Scientist: The target is a cyclophilin-like domain-containing protein: MELRLTIGDTVLTGSLVDNTTSHDFRALLPLTVTLRDYEETEKVCDLPRRLSTDDASTGLNPEVGDITYYAPWGNLAIFYRDFDYASGLVKLGHIDSGIRLFENATEEFTVTIDLVDEPTS

The starting nanobody, numbered sequentially along its chain, is: QVQLVESGGGLVQAGGSLRLSCAASGFTSSLYGMAWFRRAPGKEREFVAAIFFIDDFTFYTDSVKGRFTISRDHAKNTVSLQMNSLRPEDTAVYYCATNTVGIRYDYWGQGTRVTVSA

The two are predicted to dock like this:
């Protein structure tokens, strides 16, 4: 399932993975959030509600481009650098190209996240 | 200025219980919550449990679910970890930790040792 991330005039594309949490995240779309930098690794924002996380305790090692959900605090985190293993972190999706925009941003910025409509309907 | 102080560690036989406490002081802004981590000798710190301060939502690593309970005592400004049905593999130094944003924990206590004998 394909995502569109819009930042001003710039459009990035990504994808959702297929798990319970990513399906619940999909239900929030379209979503406009303000991302802020956290210590050279990821951009973070709060979400309007918690997501279902039946298996969230397994965790993961985030990789560049990963769109994730941190279950303990209920926030979105988008990584532009690799990070150590974090228990409670659930992968929602991935940004395929253009992640460097996140690395280069020094100020907070607004992102609109939505699903890419299929042209067949 | 910010301090986290753990207490309640000790020696206990397998199957027994301990209750750890973490007292926080010196914070001037809202915290997201508080978490317990543990480190067995020669191993990396690992996440154990967390409590979110907005709604008291709790989250546990799989190996402690059903045995450990994290809770917050608003009257005493403390967070506790009730550890039941303890096993030798729970032997570790237990640390409380907190942050103001993100998944990194910026503030850590000194740790309290828990030893579970067979």

Colleague: Every structure and outcome here reflects a computed view of the interface, not a laboratory measurement.

Scientist: Binder F52, in CDR2, rests against target W73. Before I order F52→N, does it hurt binding?

Colleague: No, it is predicted to help, and this candidate becomes the parent sequence. N52 hydrogen-bonds to the backbone of target P72 and W73, while binder V101 gains contacts with target V44 and N75. A small amide probably suits backbone groups that a phenyl ring can only cover.

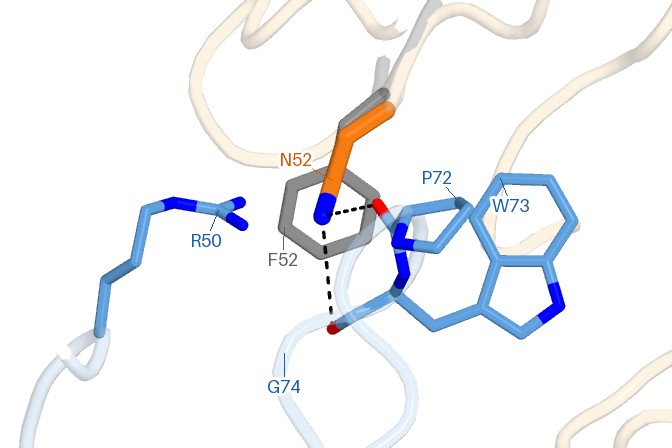
F52→N beside target P72 and W73, with the old side chain gray, the new one orange and target residues blue. These views use one predicted model apiece and draw its polar contacts as dashes; some don't hold up in repeat predictions, and the text doesn't count them.

Scientist: Binder N52 holds that backbone, and F57 lies against target R50. Does N52→F with F57→R improve recognition?

Colleague: No, predicted recognition is far worse, with no reliable binding arrangement. Phenylalanine cannot make the amide's hydrogen bonds, and the new arginine may repel target R50.

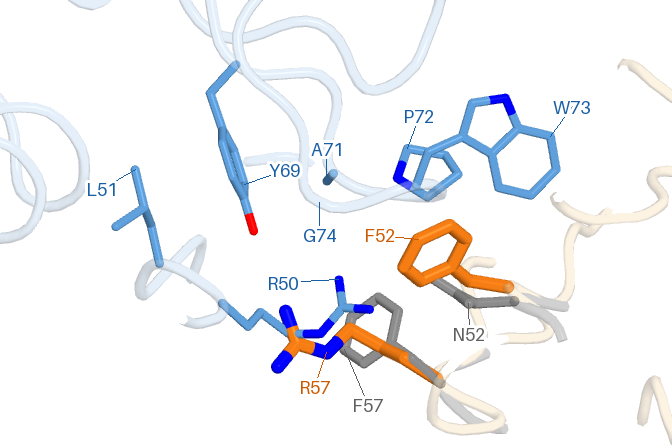
N52→F and F57→R laid onto the earlier design's pose, near target R50, P72 and W73.

Scientist: Binder I51 only grazes target W73, while G102, in CDR3, bonds to it through the backbone. Would I51→V with G102→L disrupt binding?

Colleague: Yes, modelled binding weakens. L102 keeps that bond and touches target Y38, V44, W73 and N75, but hydrogen bonds from binder Y32 to target D46 and binder N99 to target W73 disappear. The added bulk may displace its neighbours.

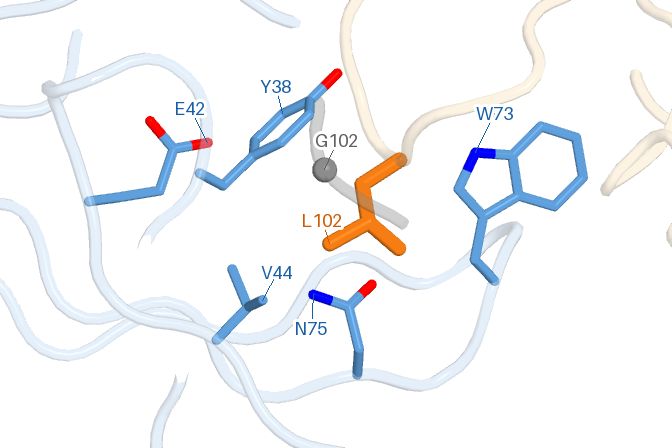
G102→L among target Y38, V44, W73 and N75.

Scientist: Binder N52 bonds to the target backbone, and D106 to target Y38, near the like-charged E39. Is N52→V with D106→N a downgrade from the parent sequence?

Colleague: Yes, a large predicted downgrade. V52 merely leans on target W73, and N106 hardly reaches Y38. Losing hydrogen bonds at both sites probably outweighs any relief of charge repulsion.

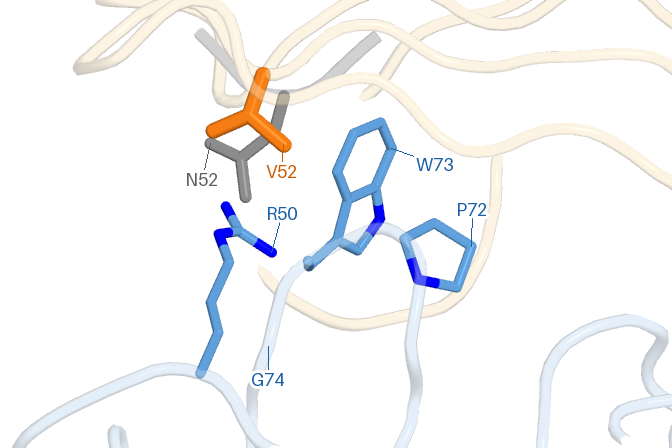
N52→V beside target P72 and W73.

Scientist: Binder F57 meets target R50, and F59 covers target A56, A71, P72 and G88. Does F57→Y with F59→N tend to improve or spoil binding?

Colleague: It spoils predicted binding badly, leaving no dependable pose. Asparagine may be too small and polar for that patch, though the tyrosine could share the blame.

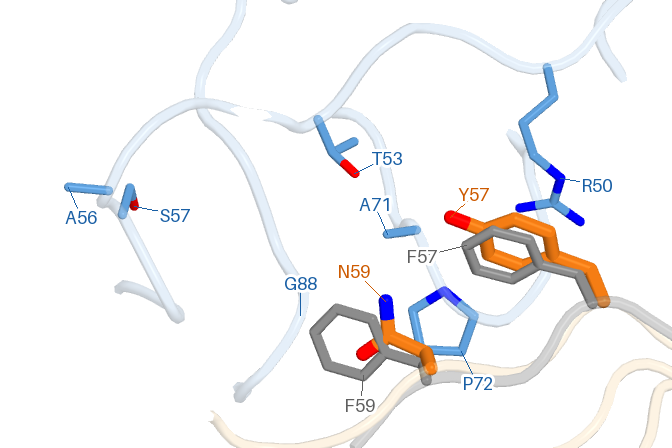
F57→Y and F59→N near target R50, A56, A71, P72 and G88.

Scientist: Binder V101 touches target Y38 and V44 and makes a backbone bond to N75. Could V101→T, with F57→I beside target R50, boost binding?

Colleague: No, computed binding falls sharply. I57 still meets R50, but T101 engages only target Y38, and binder N99 lets go of target W73. CDR3 may settle differently, although either mutation could be responsible.

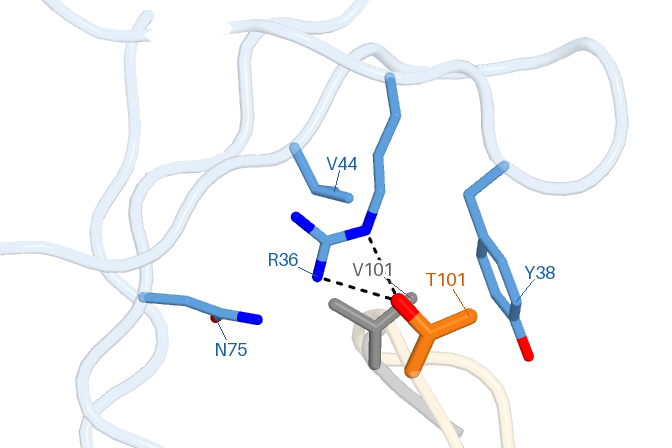
V101→T near target Y38, V44 and N75.

Scientist: Binder Y32, in CDR1, bonds to target D46 and touches W73. Does Y32→L hurt when paired with V101→L, at the contact with target Y38 and V44?

Colleague: No, the prediction is essentially neutral, so the parent sequence stays. L32 still touches W73, and L101 touches Y38 and V44. The hydrogen bonds to target D46 and N75 go, suggesting they are dispensable while the nonpolar contacts hold.

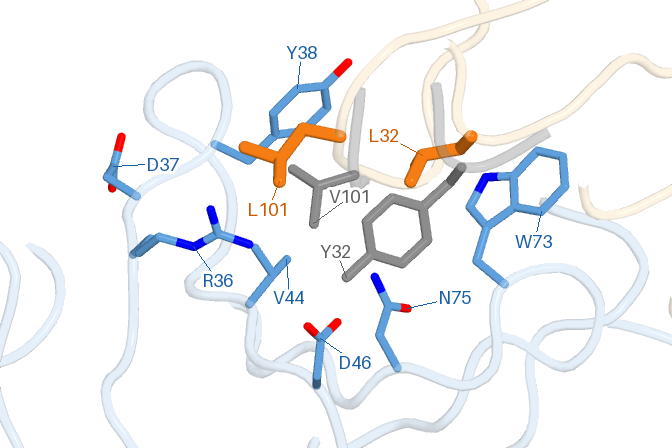
Y32→L and V101→L near target Y38, V44, D46 and W73.

Scientist: Binder G33 skims target W73. Binder I103 nestles among target Y70, F79, F83 and L89, with a backbone bond to E42. Does G33→L with I103→W improve recognition?

Colleague: No, modelled recognition worsens greatly. L33 reaches target P72 and W73, and W103 makes broad contact with the aromatic cluster, but binder N99 loses target W73 and binder Y32 loses target D46. The larger side chains probably crowd an already close fit.

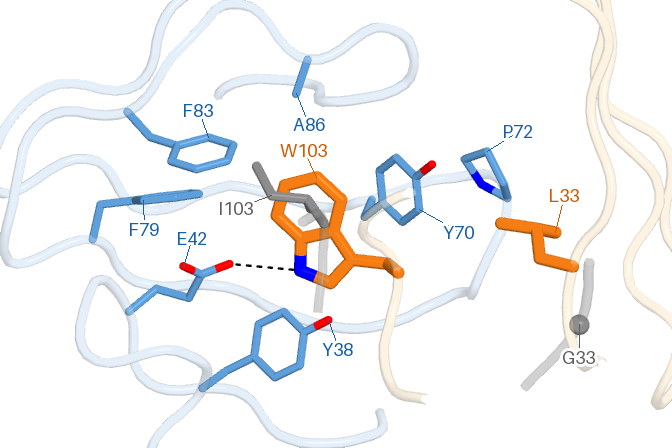
G33→L and I103→W near target Y70, P72, F79 and F83.

Scientist: Binder R104 forms a salt bridge with target E39, touches F83 and makes a backbone bond to Y38. Would R104→G, with F57→M at the target R50 contact, disrupt binding?

Colleague: Yes, binding is predicted to suffer. M57 stays against R50, but G104 only brushes target Y38 and W73. Losing the arginine's contacts and loosening the loop could explain it, though the methionine may contribute.

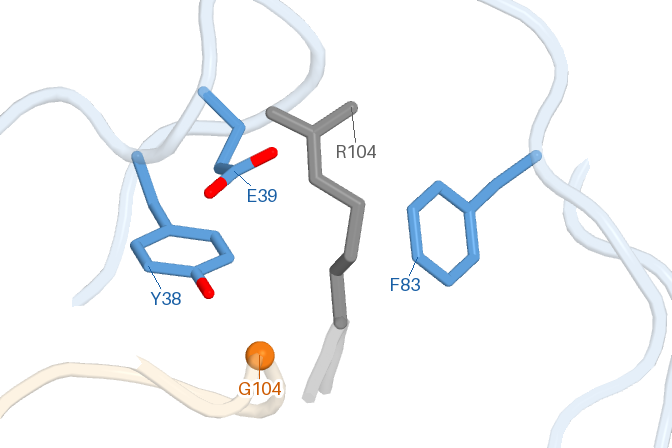
R104→G beside target Y38, E39 and F83.

Scientist: Binder I54 has no consistent contact with the target. Should I consider I54→R a downgrade?

Colleague: No, it is predicted to be a lateral move, and it isn't carried forward. R54 forms a salt bridge with target D46, but the attraction may only repay the cost of shedding water and fixing a flexible side chain.

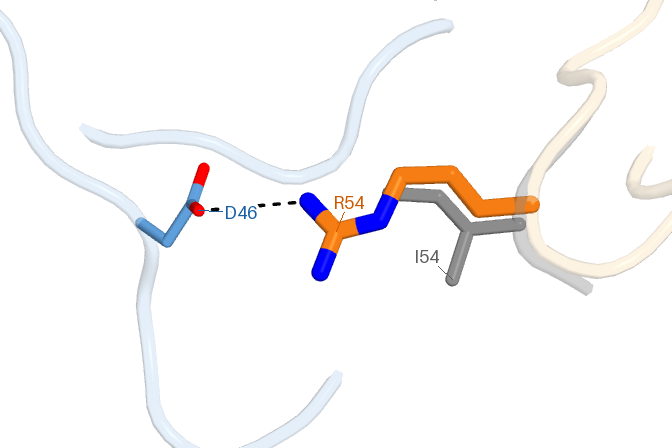
I54→R beside target D46.

Scientist: Binder F57 lies along the positively charged target R50. Does F57→D alone improve or spoil binding?

Colleague: It spoils modelled binding severely, and no convincing complex emerges. Despite the opposite charges, short aspartate probably cannot replace a broad ring lying against arginine's long side chain and flat tip.

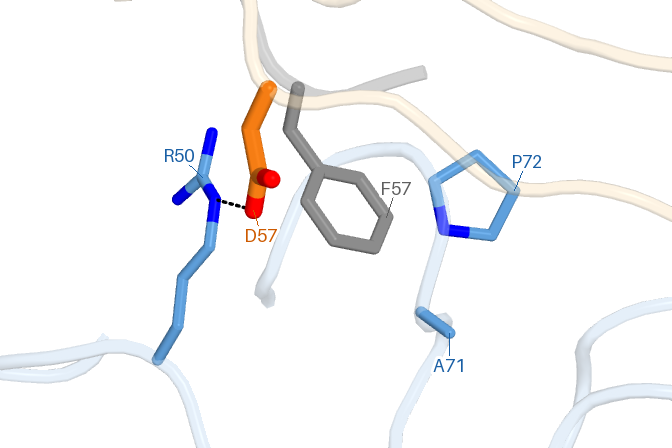
F57→D near target R50, A71 and P72.

Scientist: Binder V101 sits against target Y38 and V44, and binder R104 pairs with target E39. Could V101→Y with R104→I boost binding?

Colleague: Yes, stronger binding is expected, and this becomes the parent sequence. Y101 keeps both contacts, extends to target C45 and D46, and hydrogen-bonds to D46's backbone and side chain. I104 loses the salt bridge but touches target E39, T41 and F83. Tyrosine's reach along the strand plausibly helps, though this candidate cannot separate the mutations.

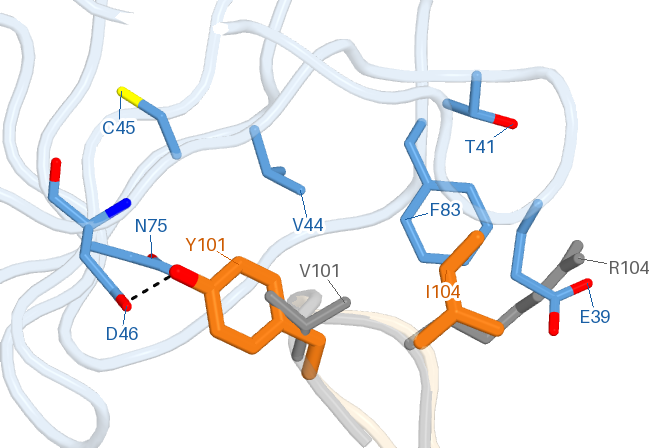
V101→Y and R104→I near target E39, T41, V44, D46 and F83.

Scientist: Binder I54 still lacks a steady partner, and I104 touches target E39, T41 and F83. Does combining I54→R with I104→R hurt?

Colleague: No, it helps in the prediction, giving a new parent sequence. R54 pairs with target D46, while R104 regains the E39 salt bridge and hydrogen-bonds to T41. Both charges seem suited to these acidic partners. I54→R was neutral earlier, so the gain may come from R104 or the combination.

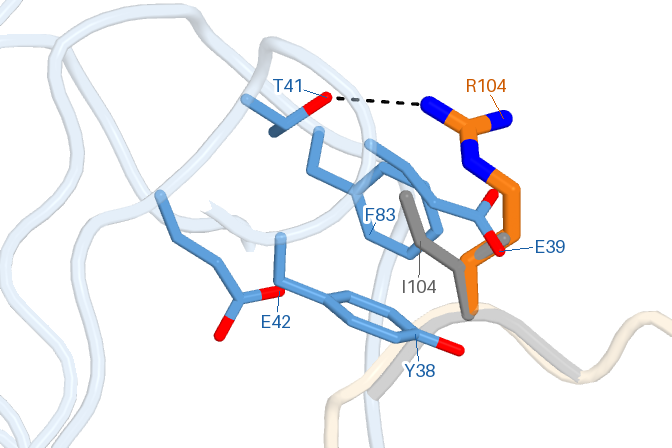
I104→R beside target Y38, E39, T41 and F83.

Scientist: Binder F59 now covers target T58, A71, P72 and G88, while binder Y101 spans target R36, V44, C45, D46 and N75. Does F59→L with Y101→Q improve recognition?

Colleague: No, predicted recognition is about level, and the parent sequence stays. L59 touches target A56 and P72, while Q101 keeps R36 and V44 and makes a backbone bond to N75. Both seem to preserve enough contact, so tyrosine's bonds to D46 appear not to be essential.

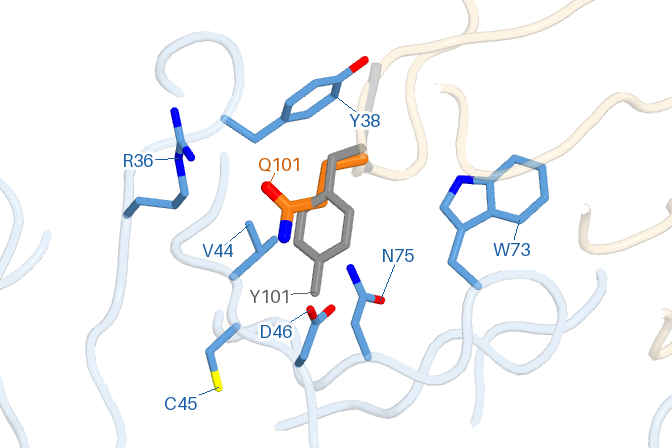
Y101→Q near target R36, V44, D46 and N75.

Scientist: Binder D55 forms a salt bridge with target R50, and binder Y101 bonds to target D46. Would D55→Y with Y101→T disrupt binding?

Colleague: Yes, computed binding is heavily disrupted, with no trustworthy pose to inspect. Removing a charge pair in CDR2 while shortening a CDR3 side chain may weaken two footholds at once.

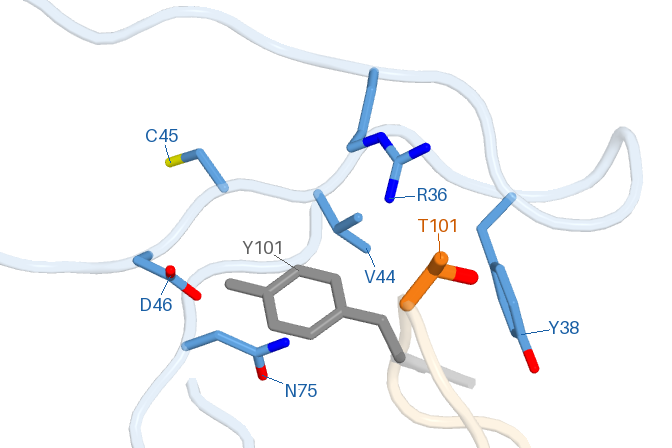
Y101→T near target R36, V44, C45 and D46.

Scientist: Binder G33 scarcely meets target W73, and binder Y101 lies along target V44 to D46. Is G33→V with Y101→D a downgrade?

Colleague: Yes, a steep one in the prediction. V33 contacts target P72 and W73. D101 pairs with target R36 but gives up tyrosine's contacts, and binder R54 loses its bridge to D46. Negative charge near D46, crowding at position 33, or both may be responsible.

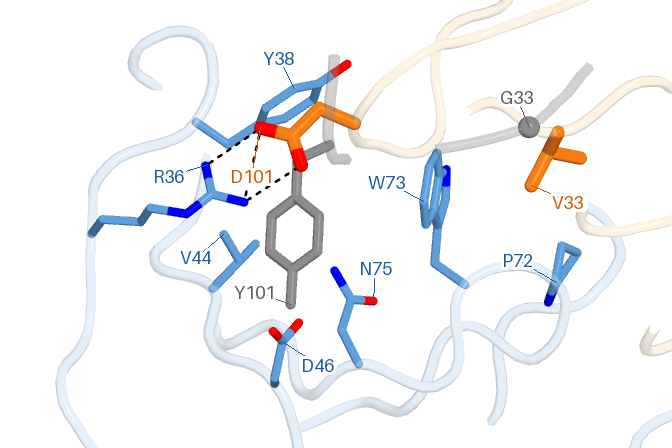
G33→V and Y101→D near target R36, D46, P72 and W73.

Scientist: Binder Y101 covers that same strand, and G102 makes a backbone bond to target W73. Could Y101→V with G102→R strengthen binding?

Colleague: No, it is expected to weaken it greatly. R102 keeps the backbone bond and pairs with target D46, but V101 meets only Y38, and binder I103 loses target E42 and A86. As with leucine, a side chain at 102 may distort the loop, here compounded by losing tyrosine.

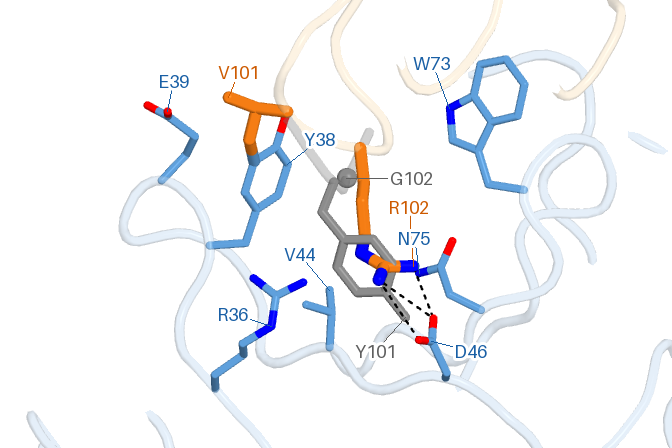
Y101→V and G102→R near target Y38, V44, D46 and W73.

Scientist: Binder N99 both touches and hydrogen-bonds to target W73. Before I order N99→W, does it hurt?

Colleague: Yes, predicted binding suffers badly. W99 touches W73 without the hydrogen bond, and binder N52, R54 and G102 lose their bonds to target P72, D46 and W73, respectively. The large ring probably pushes the surrounding loops out of position.

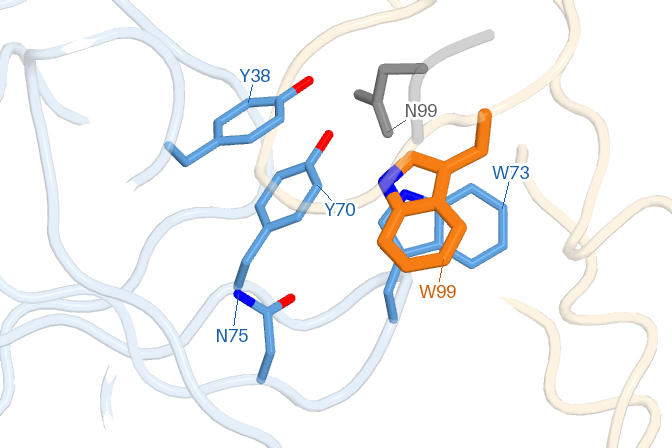
N99→W near target Y38, Y70, W73 and N75.

Scientist: Which candidate comes out best overall?

Colleague: The one carrying F52→N, I54→R and V101→Y, which is predicted to bind far better than the start, with a confidently modelled interface: QVQLVESGGGLVQAGGSLRLSCAASGFTSSLYGMAWFRRAPGKEREFVAAINFRDDFTFYTDSVKGRFTISRDHAKNTVSLQMNSLRPEDTAVYYCATNTYGIRYDYWGQGTRVTVSA

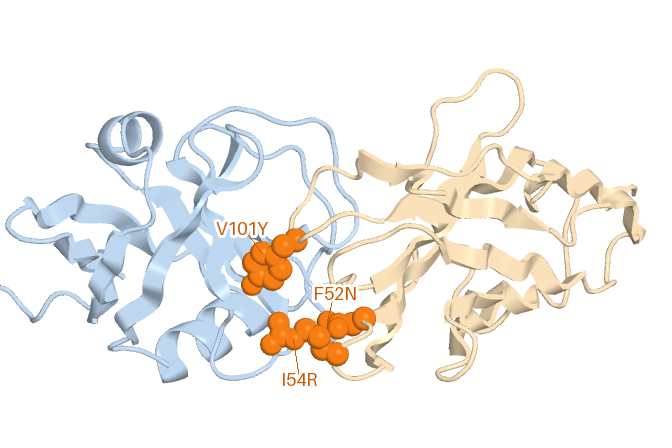
The whole final complex, with the target pale blue, the binder pale orange and side chains that differ from the start as orange spheres.

Scientist: So what does this target want from a binder?

Colleague: The predictions favor a close fit around target P72 and W73. Small amides at binder 52 and 99 supply hydrogen bonds there, G102 adds a backbone bond, and Y32 and Y105 lie against the tryptophan. In CDR3, they favor isoleucine at 103 against target F79, F83 and L89, and a long, uncharged side chain at 101, with tyrosine reaching target D46 and glutamine tolerated.

In CDR2, they favor phenylalanine at 57 against target R50 and a nonpolar residue at 59 over target P72. Binder D55, R54 and R104 complement target R50, D46 and E39, respectively, although R54 alone shows no clear gain.

They disfavor aspartate at 57 and tryptophan at 99. Added bulk at 33, 102 or 103 and short polar residues at 59 or 101 also look risky, though that evidence comes from paired mutations. An extra contact or salt bridge seems worth little when it costs the fit around it.